The target was a DeoR family transcriptional regulator from Enterococcus cecorum.

Target sequence: MSTVREAYDVLEDGDKKPINPEKADKKPIKIHQLTVEQERIAQIIDYINVHGEITNREARELLGLADSTTKRFLRKMVAQSLLVVEGTCKTTRYRLA

Starting minibinder sequence: QKEESRESAKAILKKIKKTLIITIFTLTNIADNADSRAARLIKRLIRILKKTLRIISRIEKKL

All structures and effects on binding described here were computed, not measured, and the predictions may be mistaken.

F25W, in the binder's first helix, made the modelled interaction stronger. Phe25 had rested against target Glu37, Ile41, Phe73, Lys76, Gln80 and Leu82. Trp25 kept these neighbours, reached target Met77 and formed a hydrogen bond to Glu37. The larger indole probably filled this partly hydrophobic site better, while offering an NH donor that phenylalanine lacks. Target Gln80 also gained a hydrogen bond from binder Thr28 and packing from binder Lys50. This variant became the parent sequence.

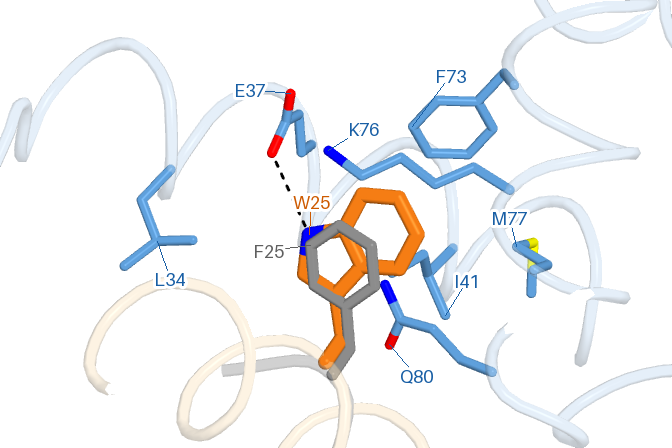
F25W, with the old side chain in gray, the new one in orange, and target Leu34, Glu37, Ile41, Phe73, Lys76, Met77 and Gln80 in blue. Each close-up shows one of several predicted models, with close polar atoms joined by dashes; the description keeps to bonds found in a majority of the models.

L53E, in the second helix, weakened the modelled interaction. Leu53 had only grazed target Ser81, Leu82 and Ala97, and Glu53 kept just the faint contact with Ala97. Binder Ser57 lost its hydrogen bond to the Ala97 backbone, and binder Lys50 stopped packing against target Gln80. A carboxylate may have been poorly suited to this largely nonpolar edge. The edit was dropped.

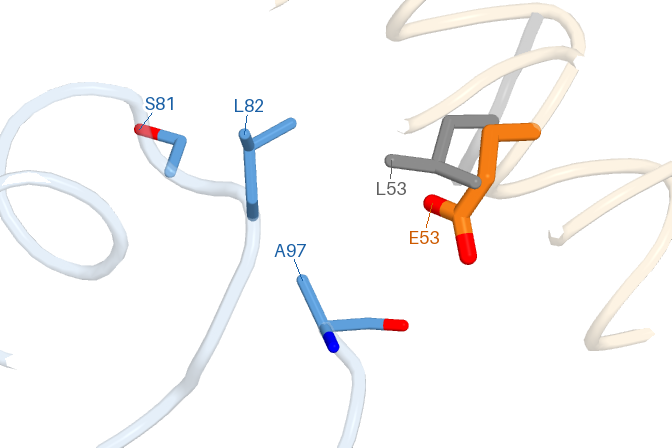
L53E beside target Ser81, Leu82 and Ala97.

With E4R, the modelled interaction stayed about the same. Neither glutamate nor arginine at this early position in the first helix made a lasting contact with the target, which probably explained why reversing the charge mattered so little. The parent sequence kept Glu4.

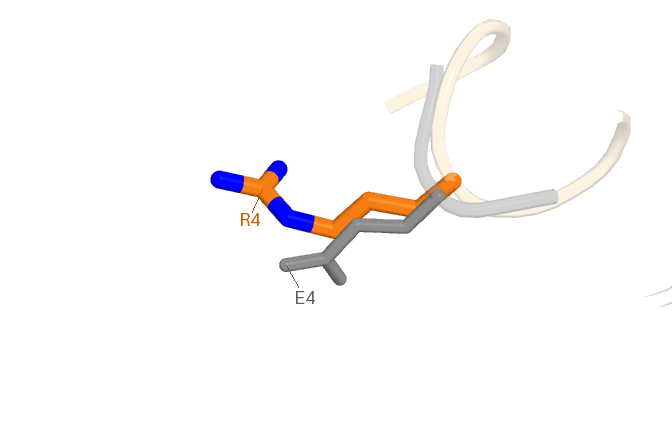
E4R, with no target residue near enough to be drawn.

K14Q left the modelled interaction essentially unchanged. Lys14, in the first helix, lay against target Asn49, and Gln14 did likewise. The contact apparently did not need a positive charge. The edit was not carried forward.

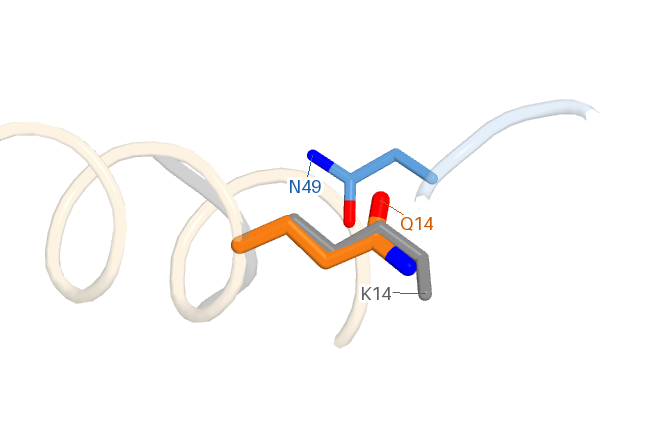
K14Q next to target Asn49.

The A38T variant showed no appreciable change in the modelled interaction. This second-helix position had no steady partner on the target as either alanine or threonine, so the added hydroxyl and methyl groups had little to act on there. Ala38 stayed.

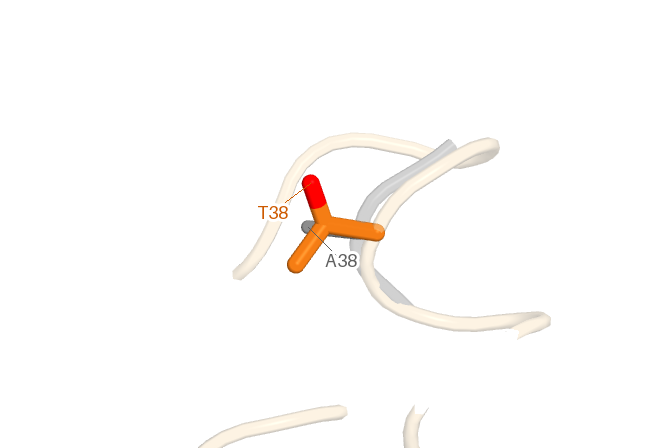
A38T, with no target residue close enough to show.

After K18R, the modelled interaction was about as strong as before. Arg18, in the first helix, reproduced the lysine's packing against target Ala42 and Ile45 and its salt bridge with target Asp46. Both side chains offer an aliphatic stem with a positive tip, and they seemed interchangeable here. The parent sequence retained Lys18.

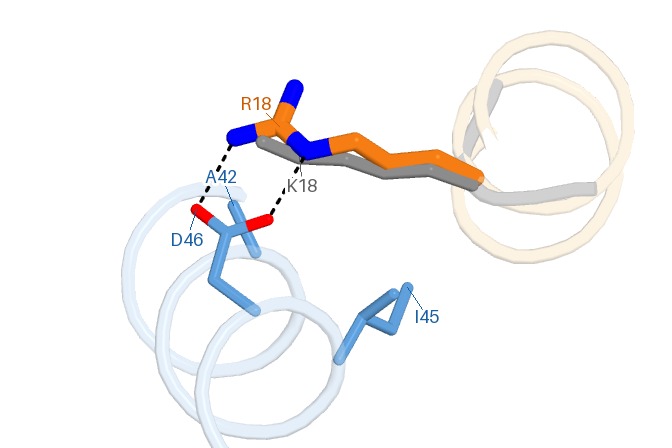
K18R with target Ala42, Ile45 and Asp46.

N29T strengthened the modelled interaction. Both Asn29 and Thr29, late in the binder's first helix, leaned on target Leu34. The new contacts appeared nearby, where binder Ile30 and Asn33 settled against Ile29 in a target loop. The compact, branched threonine may have fitted Leu34 in a way that let this end of the helix lie closer to the loop. The edit was kept, and the parent sequence now carried F25W/N29T.

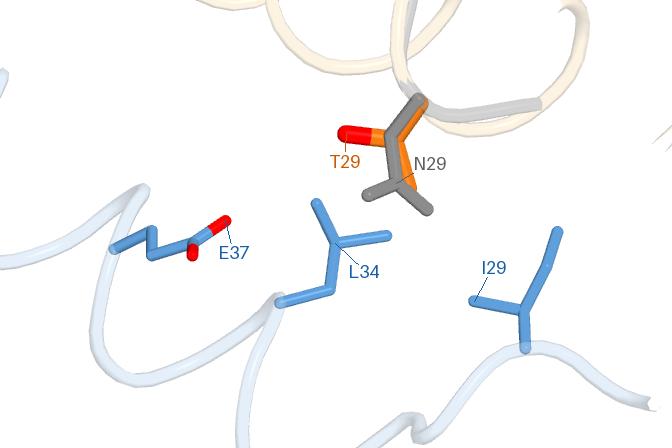
N29T, with the old binder laid onto the new pose, near target Ile29, Leu34 and Glu37.

With W25L, the modelled interaction got weaker. Leu25 still touched target Ile41, Met77, Gln80 and Leu82, but gave up the packing against Glu37, Phe73 and Lys76 and the hydrogen bond to Glu37. Binder Lys14 and Ile30 came away from target Asn49 and Ile29, respectively, and binder Thr28 lost its hydrogen bond to Gln80. New hydrogen bonds, from binder Thr29 to Glu37 and Lys76 and from binder Lys50 to Gln80, did not make up the difference. Taken with the phenylalanine result, this suggested that the site favored a broad ring bearing a donor. Trp25 was retained.

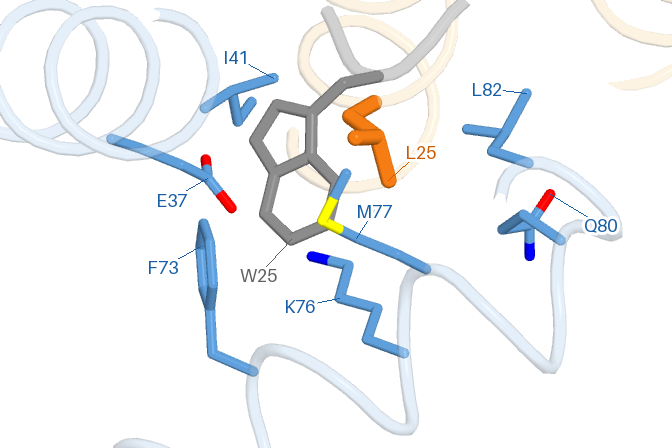
W25L among target Glu37, Ile41, Phe73, Lys76, Met77, Gln80 and Leu82.

T26M, in the first helix, gave a weaker modelled interaction. Thr26 had formed a hydrogen bond with target Gln38, which Met26, having no hydroxyl, merely brushed. Binder Ile22 also lost contact with target Ala42, as did binder Ile30 with target Ile29. Either the missing hydrogen bond or the longer side chain could have been responsible. The variant was set aside.

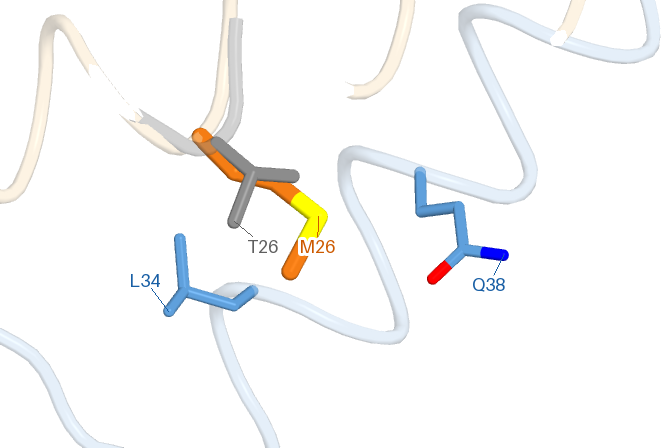
T26M near target Leu34 and Gln38.

K17N made little difference to the modelled interaction. Lys17, in the first helix, had skimmed target Leu96 and Ala97, and the shorter Asn17 made no persistent contact. Binder Lys50 also ceased to pack against target Gln80 and Ser81. These contacts seemed to contribute little, and the parent sequence was left as it was.

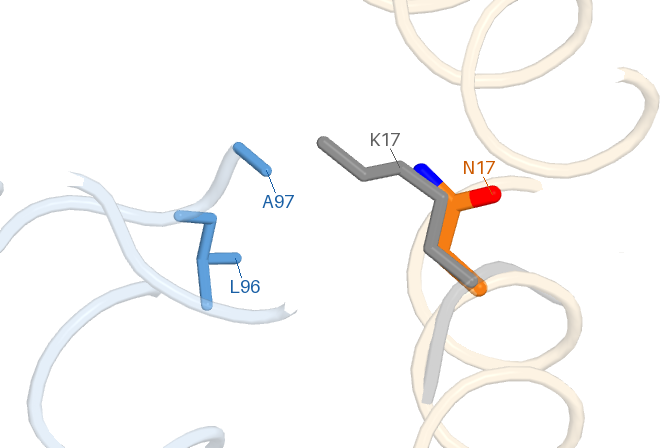
K17N alongside target Leu96 and Ala97.

In the K50V variant, the modelled interaction held roughly level. From the second helix, Lys50 had lain against target Gln80 and Ser81 and made a hydrogen bond to the Gln80 backbone. Val50 kept only the Ser81 contact, and binder Ile22 parted from target Ala42. The lysine's hydrogen bond appeared dispensable, perhaps because water competes well for such bonds. The edit was not adopted.

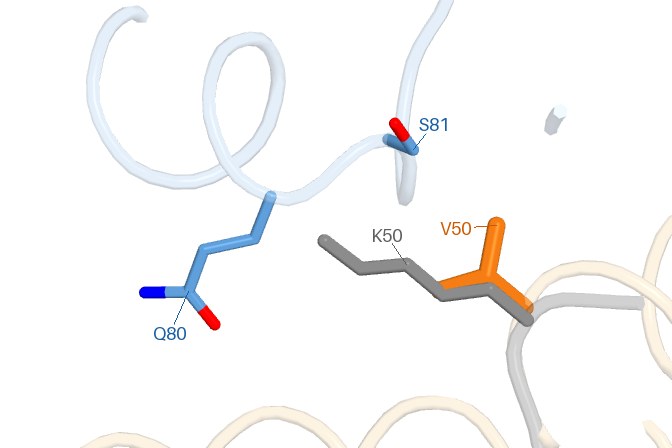
K50V beside target Gln80 and Ser81.

L53F made the modelled interaction weaker. Phe53 pressed against target Ala97, which leucine had touched only lightly, but the faint contacts with target Ser81 and Leu82 disappeared. Packing was also lost between binder Ile22 and target Ala42, and between binder Lys50 and Ser81. Similar losses had been tolerated in other variants, so the contacts did not fully explain the result. Since both glutamate and phenylalanine fell short, a medium-sized aliphatic side chain probably suited this position. Leu53 remained.

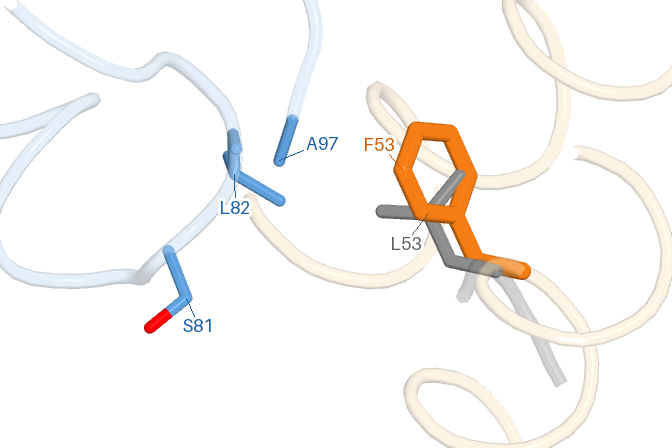
L53F with target Ser81, Leu82 and Ala97.

T28H had no clear effect on the modelled interaction. His28, in the first helix, preserved both the hydrogen bond and the packing that threonine had made with target Gln80. An imidazole could apparently stand in for the hydroxyl here. The parent sequence kept Thr28.

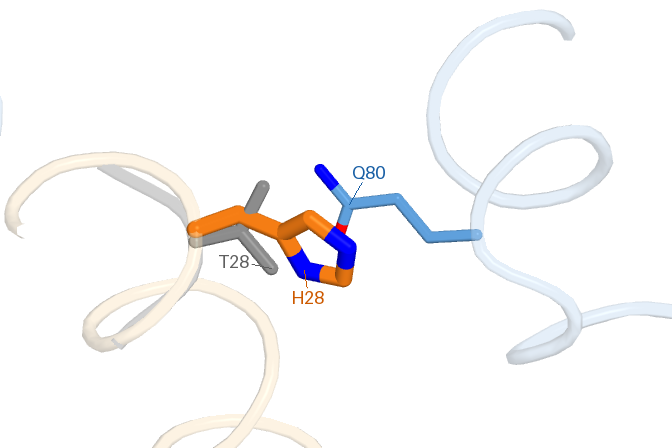
T28H next to target Gln80.

Following T26Q, the modelled interaction weakened. Gln26 still formed a hydrogen bond with target Gln38, but binder Thr28 lost its own to target Gln80. As with methionine, binder Ile22 and Ile30 separated from target Ala42 and Ile29. Bonding to Gln38 was therefore apparently not enough. Both replacements were longer than threonine, suggesting that a short side chain let the helix sit close to the target. Thr26 stayed.

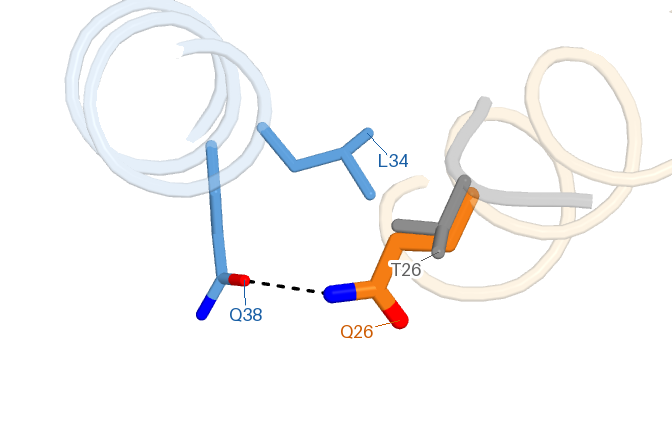
T26Q beside target Leu34 and Gln38.

K18F left the modelled interaction much as it was. Phe18 covered target Ala42 and Ile45 but could not form the salt bridge with target Asp46, and binder Ile22 lost its Ala42 contact. Lysine, arginine and phenylalanine all fared alike, so their shared packing may have mattered more than charge, or the ring may have compensated for the lost bridge. The edit was not taken forward.

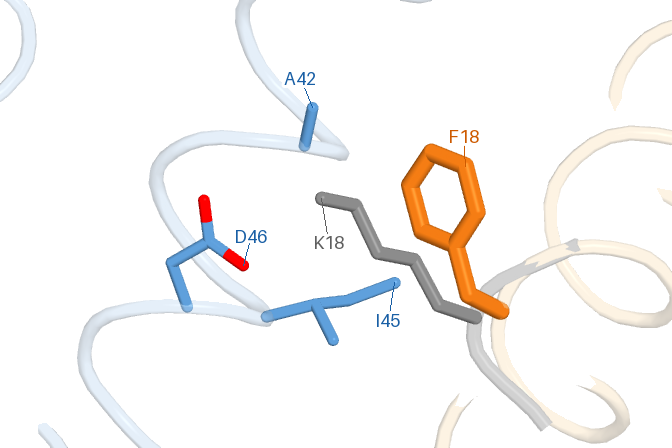
K18F near target Ala42, Ile45 and Asp46.

The T29L variant had a weaker modelled interaction than the parent sequence. Leu29 lay against target Leu34, as threonine had, and binder Thr26 gained a contact with the same residue, so the contacts alone did not account for the outcome. Asparagine and leucine both extend further than threonine and branch further from the backbone, which hinted that threonine's compact shape was preferred. Thr29 was retained.

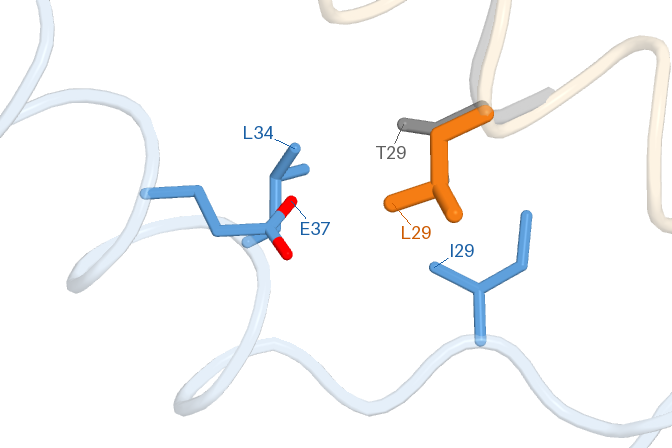
T29L with target Ile29, Leu34 and Glu37.

A34L, in the loop between the binder's helices, scarcely altered the modelled interaction. Alanine and leucine each made only glancing contact with target Lys26, so the added nonpolar surface seemingly found no partner. Binder Lys50 lost its packing against target Ser81 without evident cost. The edit was left out.

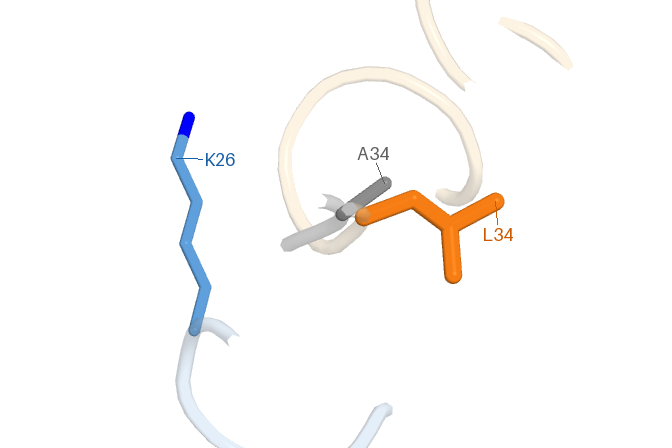
A34L near target Lys26.

The best design overall was F25W/N29T. Its modelled interaction was stronger than that of the starting design, and its interface was predicted with confidence.

Final sequence: QKEESRESAKAILKKIKKTLIITIWTLTTIADNADSRAARLIKRLIRILKKTLRIISRIEKKL

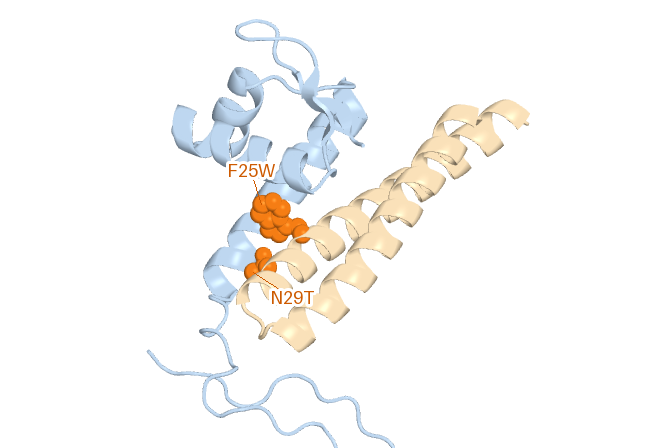
The whole final complex, with the target in pale blue, the binder in pale orange, and the side chains changed by F25W/N29T as orange spheres.

For this target, the predictions favored an interface carried mainly by the binder's first helix and centred on tryptophan at position 25. Its broad ring lay among target Ile41, Phe73, Lys76, Met77, Gln80 and Leu82 and formed a hydrogen bond with Glu37. Compact threonines were preferred at binder position 26, bonding to target Gln38, and at position 29, against target Leu34. Contact between binder Ile30 and target Ile29 looked worth preserving, since every variant that lost it had a weaker modelled interaction, although no edit tested it alone. Binder Ile21, Ile22 and Ile24 supplied the surrounding nonpolar packing but were never varied. On the second helix, leucine was preferred at position 53 despite its light contacts.

The predictions were more permissive elsewhere in the binder, accepting lysine or glutamine at 14, a long basic side chain or phenylalanine at 18, and a hydrogen-bonding threonine or histidine at 28. The edits tried at 4, 17, 34, 38 and 50 offered no computed gain. The changes to avoid, according to the predictions, were a smaller side chain at 25, longer ones at 26 or 29 whether polar or nonpolar, and an acidic or bulky aromatic residue at 53.